The target is a transposase family protein from Burkholderia.

Target sequence: MKEQGIRGLPGYLVRHVDEGAKALVIDADVKLEVMPCPHCDSDQVVGFGRRHRTVIDRPTRGRSVQIQLTVRRLQCKACSRTFCEMLPGVNEKRFMTDRLVKWIVAQAAKRTYVSIASEIGVAESTIRSICRDFPDLDRPRGRQRV

Starting minibinder sequence: GRRKVYIYRLSERAYRELERISPRFPNLWFSIYGGRYYVFLFSDDRREVRRVRREMRRLSRRFGGVTERVYPARAFQ

Backbone model:
């Protein structure tokens, strides 16, 4: 039986879900077939290998969530540069989903950074960095997100 | 599949403003890649696409630097 996708992340196709007591591990591919070259905007982009990436997502029902992505590496035939395919809804710098980043900021209004970091399995300094970069002051409708 | 992906490349200022109002556009997906600011829309709904395009034109007038590319999206099997 195939999984159709990741709930709330329509840019991904799920191959397998490993459900543990404390963690969900989701094996997935990026749904994009084509993207423009980020350097020259050409559409002439071909496959040039694959890489594995771990992306952390928002915890759900008391479980941490990891997305194990097989990410295509691509080459632009127009400018010869290579790059990894884009990851919709993912902060490239932190390899976290955007919804996790927003969730962290919301949690920081009512919890310590240490507590949040412990729950999702990252360093406290990562939480501090996120909250510095994305202050909660930009939340116009209370705490609900996406 | 019939669904398309609309990939927008935005200036940082346009991206941050759109992110701030993103609850009004729940089907947008935000990504920073290679120091560039991208927004994705996966849609086959003409009204949704028109509404997003209107906002992108507004952002482009205010902040500049908005481009659109349209591609087919992989379908679920």
């Amino acid at each position: 039986m195939k999984e159709q996708g990741i709930r709330g992340l329509p840019g991904y196709l799920v191959r397998h879900v490993d459900e543990g007591a404390k963690a969900l591990v989701i094996d997935a591919d990026v749904k994009l077939e084509v993207m423009p070259c980020p350097h020259c905007d050409s559409d002439q982009v071909v496959g040039f290998g694959r890489r594995h990436r771990t992306v952390i997502d928002r915890p759900t029902r008391g479980r941490s969530v990891q997305i194990q992505l097989t990410v295509r590496r691509l080459q632009c035939k127009a400018c010869s540069r290579t790059f990894c395919e884009m990851l919709p809804g993912v902060n490239e710098k932190r390899f976290m989903t955007d919804r996790l980043v927003k969730w962290i900021v919301a949690q920081a209004a009512k919890r310590t950074y240490v507590s949040i970091a412990s729950e999702i399995g990252v360093a406290e300094s990562t939480i501090r960095s996120i909250c510095r970069d994305f202050p909660d002051l930009d939340r116009p409708r209370g705490r609900q997100r996406v | 599949g019939r669904r398309k992906v609309y990939i927008y490349r935005l200036s940082e200022r346009a991206y941050r403003e759109l992110e701030r109002i993103s609850p009004r556009f729940p089907n947008l997906w935000f990504s920073i890649y290679g120091g560039r600011y991208y927004v994705f829309l996966f849609s086959d709904d003409r009204r949704e696409v028109r509404r997003v395009r209107r906002e992108m034109r507004r952002l482009s007038r205010r902040f500049g630097g908005v481009t659109e590319r349209v591609y087919p999206a992989r379908a679920f099997q």

All structures and binding effects here are computed rather than measured, and they may be mistaken.

Does W29Y, in the binder's second strand, reduce binding to the target? No, it is predicted to increase it, and this candidate becomes the running best. The tryptophan lies against the target's G8, L9, P10 and G89. Tyrosine gives up G8, keeps the rest and adds P88, so the smaller ring may fit better between the prolines.

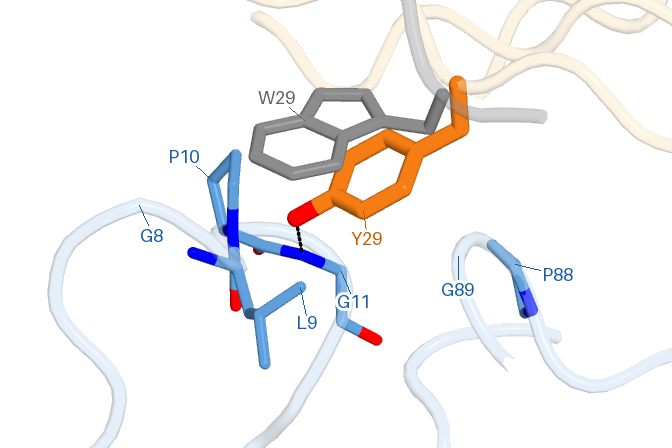
W29Y is shown with the old side chain in gray, the new one in orange, and target residues including L9, P10 and P88 in blue. Only one of the repeated predictions is pictured each time, with dashes for its possible hydrogen bonds; some don't hold up in repeat predictions, and the text doesn't count them.

Does the A75M variant hold on to the target more tightly? Seemingly not; its predicted grip loosens. Alanine, in the binder's tail loop, only grazes the target's L13, and methionine merely brushes L13 and K31. The longer, flexible chain apparently finds nowhere to settle.

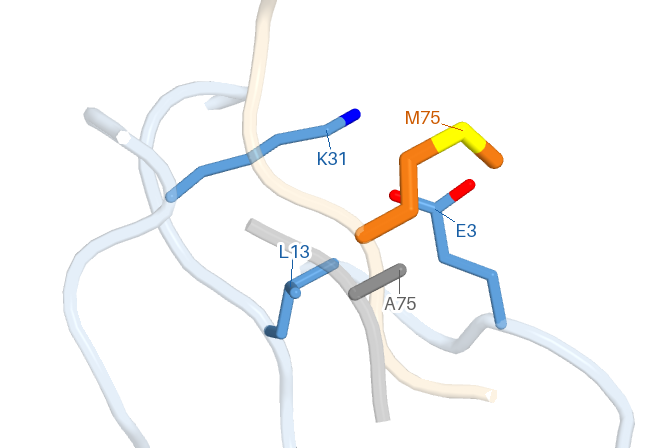
A75M is shown beside the target's E3, L13 and K31.

How would you describe the impact of R9Y with R74Y on binding? Negative, the prediction suggests. In the binder's first strand, R9 forms a salt bridge with the target's D41, which tyrosine trades for packing on P36. In the tail, R74 hydrogen-bonds to the target's V30 backbone and lies along K31, L32 and E33, while tyrosine keeps only E33. Either loss could be responsible.

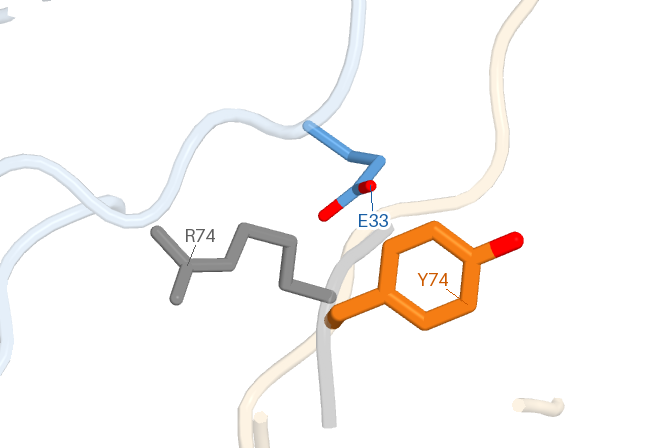
R74Y is shown near the target's E33, with the old binder laid onto the new pose.

If we make Y29R and F42A, do we lose affinity? Yes, predicted affinity falls sharply, and the binder can no longer be placed reliably. In the running best, Y29 and the third strand's F42 both rest on the target's P10 and P88, with F42 also reaching G11, K31 and L32. Replacing these rings with a charge and a methyl group probably dismantles a shared nonpolar patch.

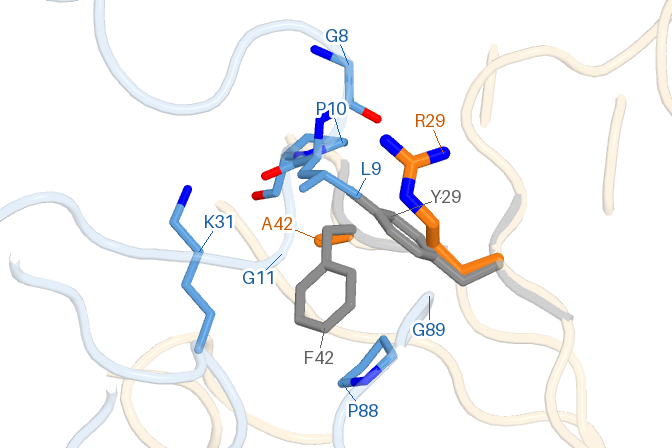
Y29R and F42A are laid onto the earlier pose, near target residues including P10, G11 and P88.

Is the combination of Y29F, Y33W and F42W a gain in affinity? No, it reduces predicted affinity. The binder's F29 misses the target's P88 and G89, and its W42 misses K31 and L32. In the second strand, W33 keeps tyrosine's contacts with the target's P38, C84 and M86 and spreads onto M35, F83 and E85. All these positions stay aromatic, so ring shape may matter, though no single substitution can be blamed.

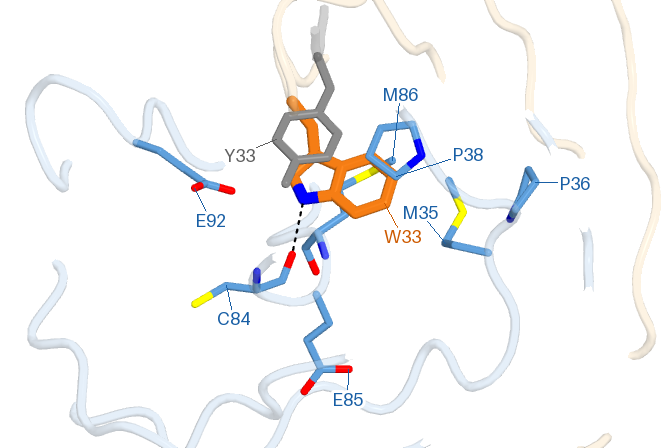
Y33W is shown among target residues including M35, P38, C84 and M86.

Do N27M, F42T and R74W together reduce binding? Yes, the prediction is that they do. Binder loop position 27 has no lasting target contact with either side chain. T42 and W74 lose their predecessors' hold around the target's P10 and K31 to E33, and the binder shifts. Threonine is probably too small to stand in for the ring, but its effect is not isolated.

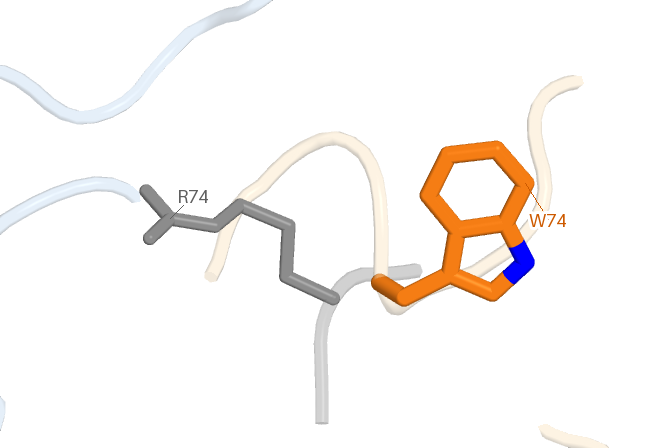
R74W is shown with the old binder laid onto the new pose and no target residue close enough to draw.

Does the variant with F40W and R74I hold on more tightly? Seemingly not; its modelled grip weakens. In the binder's third strand, W40 covers the same target residues as phenylalanine, L32, M86 and P88, so its bulk adds no new partner. I74 only skims the target's E3 and E33, and its nonpolar side chain cannot hydrogen-bond as arginine's can.

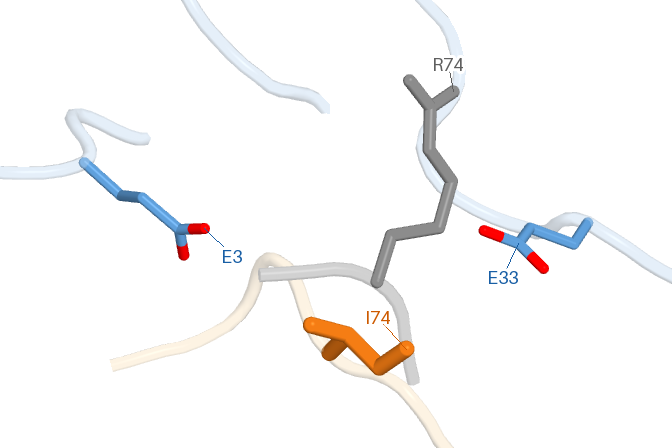
R74I is shown near the target's E3 and E33, with the old binder laid onto the new pose.

What is the impact of F42L with R69T on binding? Strongly negative, most likely, as the prediction yields no dependable pose. R69, in the binder's fourth strand, forms a salt bridge with the target's D43 and a hydrogen bond to the D41 backbone. Threonine lacks that charge and reach, while leucine lacks the flat face F42 offers the target's prolines. Separate anchors may be weakened at once.

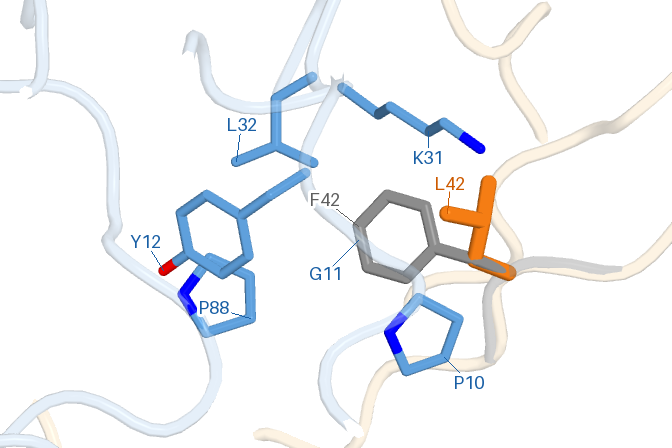
F42L is laid onto the earlier pose, near target residues including P10, L32 and P88.

If we make F76A, do we lose affinity? No, predicted affinity is about the same, and the running best stays. This ring in the binder's tail rests on the target's L13 and R15, whereas alanine only grazes E3, Q4 and L13. That packing seems to contribute little here.

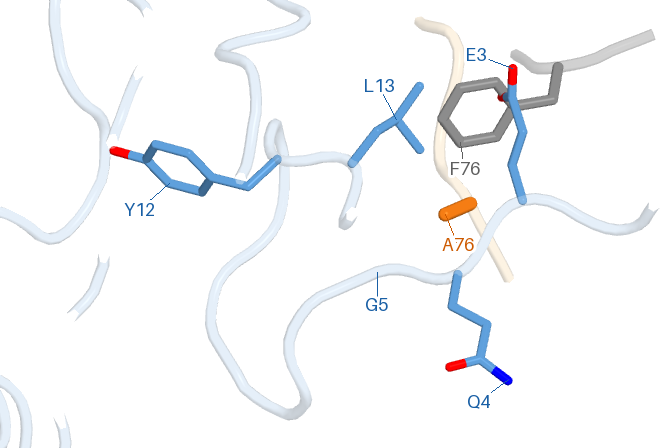
F76A is shown near target residues including E3, Q4 and L13, with the old binder laid onto the new pose.

Does pairing R69S with Y71W bring a gain in affinity? No, predicted affinity drops steeply, and no trustworthy pose emerges. Serine cannot supply R69's salt bridge to the target's D43. Nearby in the binder's fourth strand, Y71 lies against the target's V34, P36 and D43, where a larger ring might fit poorly. Their separate effects are unknown.

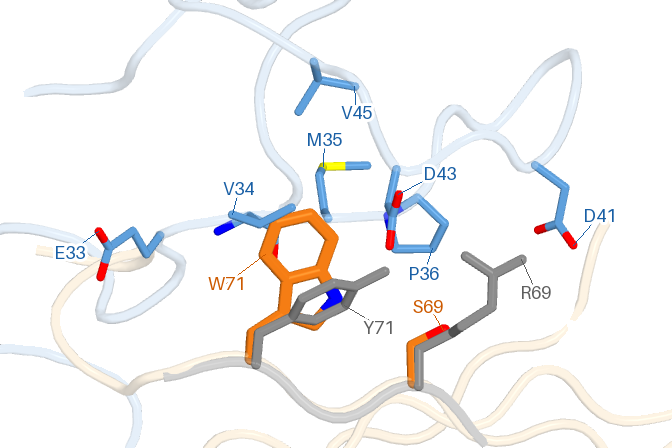
Y71W and R69S are laid onto the earlier pose, near target residues including V34, P36, D41 and D43.

Do F40S, R69E and Y71V together reduce binding? Yes, predicted binding declines. The binder's S40 and V71 barely reach the target's M86 and E33, respectively, leaving the former ring contacts unfilled. E69 rests on the target's P36 in place of bonding to D41 and D43, which should repel its negative charge. New contacts from binder residues 19 and 30 do not appear to compensate.

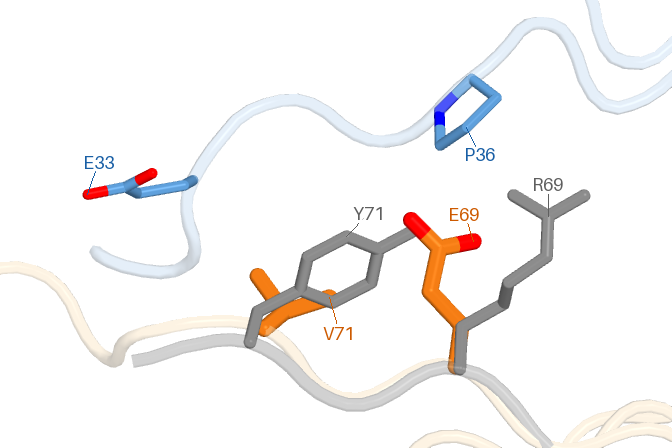
Y71V and R69E are shown near the target's E33 and P36, with the old binder laid onto the new pose.

Does the R36G variant hold on to the target more tightly? Seemingly not; its computed grip slackens. R36, in the binder's third strand, hydrogen-bonds to the target's P38 backbone, while glycine makes no lasting contact. The binder shifts and its R9 loses the salt bridge to the target's D41, suggesting that R36 helps position the wider interface.

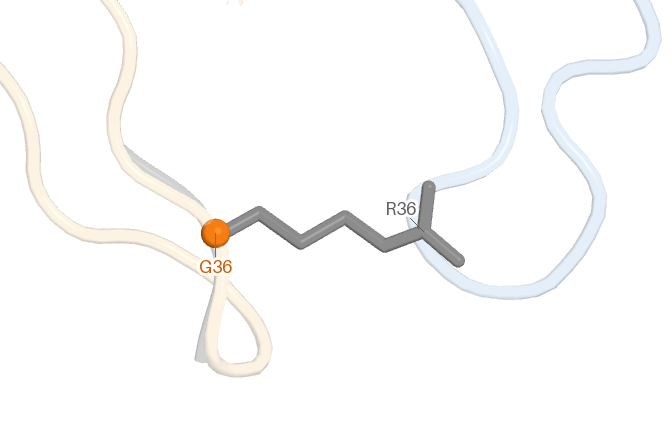
R36G is shown with the old binder laid onto the new pose and no target residue near enough to draw.

How would you describe the impact of I7V on binding? Strongly negative, according to the prediction. In the binder's first strand, isoleucine touches the target's M35 and P36, and valine retains only M35. The binder's Y71 also slips off the target's V34 and D43. I7 may support the surrounding packing, although the contacts hardly explain so large a penalty for one methyl group.

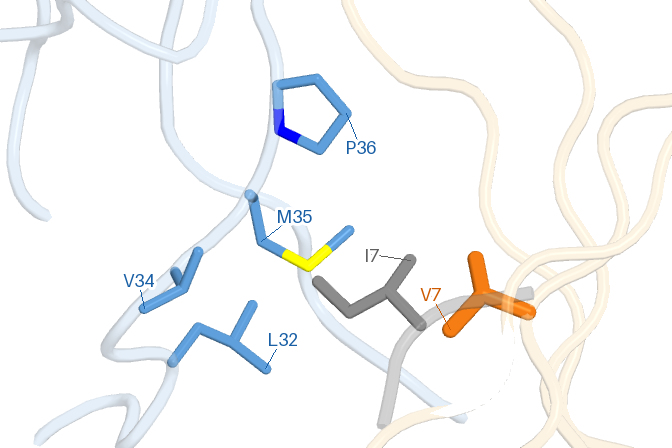
I7V is shown beside the target's L32, V34, M35 and P36.

If we make Y33N, do we lose affinity? No, we are predicted to gain it, and this becomes the running best. In the binder's second strand, asparagine stays on the target's M86 but gives up tyrosine's packing on P38 and hydrogen bond to the C84 backbone. Meanwhile, the binder's R9 gains a hydrogen bond to the target's P38 backbone, and its R69 settles on P36. A smaller side chain may let these arginines seat better.

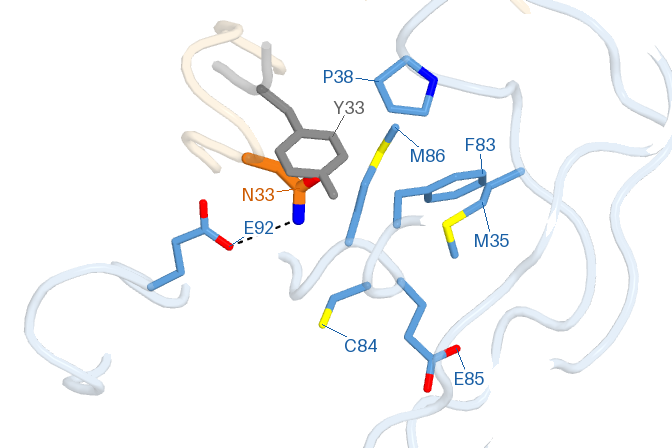
Y33N is shown among target residues including P38, C84 and M86.

Is F30P with Y38R a gain-of-affinity pair? No, predicted affinity is essentially unchanged, so neither is kept. In the binder's second strand, F30 only brushes the target's G89, V90 and D98, whereas P30 gains backbone hydrogen bonding with G89 and V90 and packs on D98. In the third strand, R38 keeps tyrosine's contact with the target's M86 and adds P38. Hydrogen bonds lost from the binder's R9, G34 and R36 may cancel these gains.

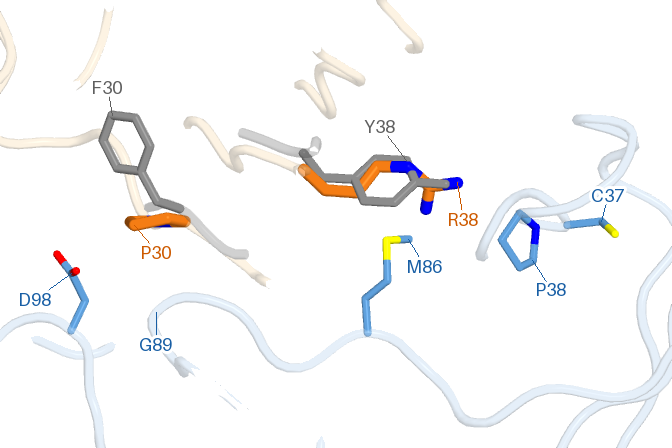
F30P and Y38R are shown near target residues including P38, M86, G89 and D98.

Do F30V and A75F together reduce binding? No, they are predicted to increase it, and both enter the running best. Valine, well suited to strands, replaces F30's glancing contacts with a backbone hydrogen bond to the target's G89. In the tail, where alanine only skims the target's K31 and E33, F75 finds a nonpolar partner in V34. The binder's N33 also bonds to the target's C84 backbone. Either substitution, or both, could be helping.

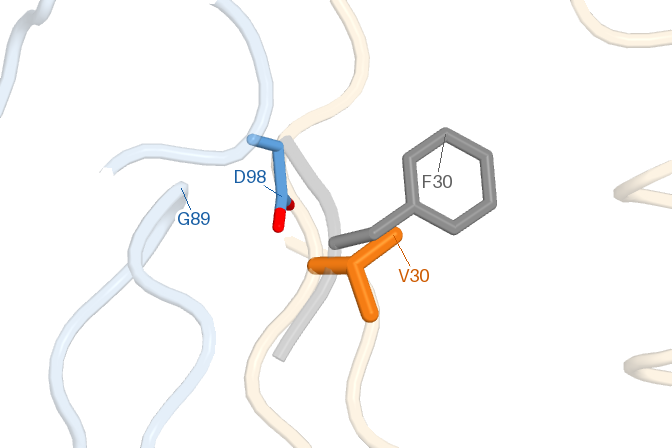
F30V is shown near the target's G89 and D98.

Does the variant with V30Y and R36L hold on more tightly? Seemingly not; its predicted grip loosens greatly. The binder's Y30 extends backbone bonding to the target's V90 and packs on D98, but L36, though still touching the target's P38, cannot make arginine's hydrogen bond. The pose shifts, the binder's Y29 and F42 lose some packing, and its E19 nears the like-charged target D98. Local gains may thus come at the expense of overall fit.

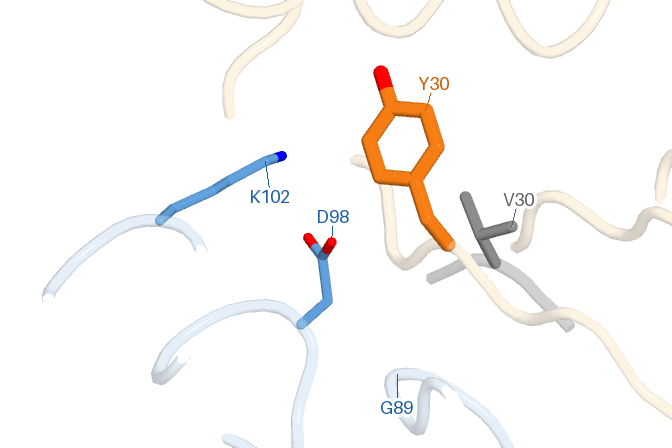
V30Y is shown near the target's G89, D98 and K102.

What is the impact of V30F alone on binding? Negative, most likely, going by the prediction. Restoring the binder's original ring costs the backbone hydrogen bond to the target's G89 and leaves only faint contact with G89, V90, D98 and K102. Valine is therefore favored over phenylalanine in this setting, perhaps because it lets the backbones meet.

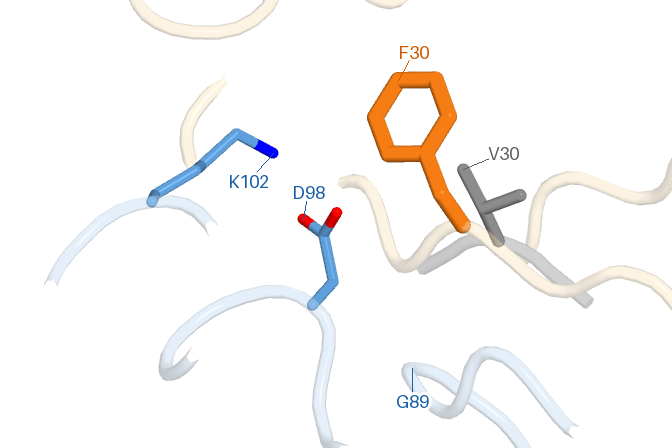
V30F is shown beside the target's G89, D98 and K102.

If we make P23D, G34A and R62K, do we lose affinity? No, predicted affinity rises, and all three join the running best. In the binder's loop after the second strand, alanine packs on the target's P38 where glycine had no stable contact. In the first helix, D23 replaces a proline with no steady partner and nears the target's D138, a like charge that does not explain a gain. Position 62, in the second helix, has no lasting target contact either way. A34 offers the simplest explanation, but it is not tested alone.

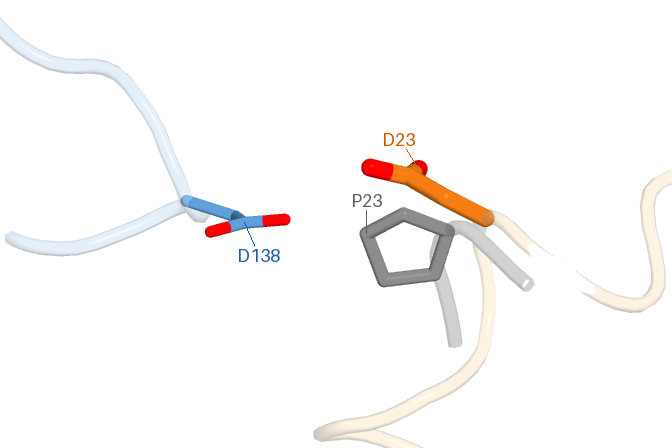
P23D is shown near the target's D138.

That candidate is the best overall, carrying P23D, W29Y, F30V, Y33N, G34A, R62K and A75F. It is predicted to bind far better than the starting design, with a confidently modelled interface.

Final sequence: GRRKVYIYRLSERAYRELERISDRFPNLYVSINAGRYYVFLFSDDRREVRRVRREMRRLSRKFGGVTERVYPARFFQ

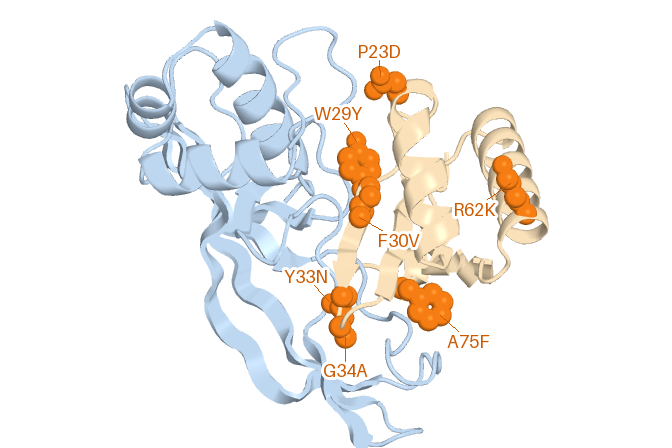
The final complex is shown with the target in pale blue, the binder in pale orange, and side chains that differ from the start as orange spheres.

For this target, the predictions favor a binder sheet that lays aromatic rings over a patch rich in proline and glycine. Binder Y29, F40 and F42 together cover the target's G8 to G11, M86, P88 and G89, while binder Y71 covers V34 and P36. Tyrosine is preferred to tryptophan at 29. Every candidate replacing F40, F42 or Y71 fares worse, though always with other substitutions present.

The predictions also favor keeping the binder's long, positive side chains: R9 and R69 for the target's acidic D41 and D43, and R36 for its P38 backbone. Compact residues suit binder positions 30 and 33, where valine pairs with the target's G89 backbone and asparagine with that of C84. Less certainly, the binder's A34 suits the target's P38, and its F75 suits V34.

The changes to avoid, on these predictions, are shortening the binder's I7, stripping away R36, and putting phenylalanine back at 30 or methionine at 75. Candidates replacing R74 with a ring or isoleucine also fare worse, although none does so in isolation. Added bulk is no dependable route to tighter predicted binding, which appears to depend more on keeping the whole sheet well seated.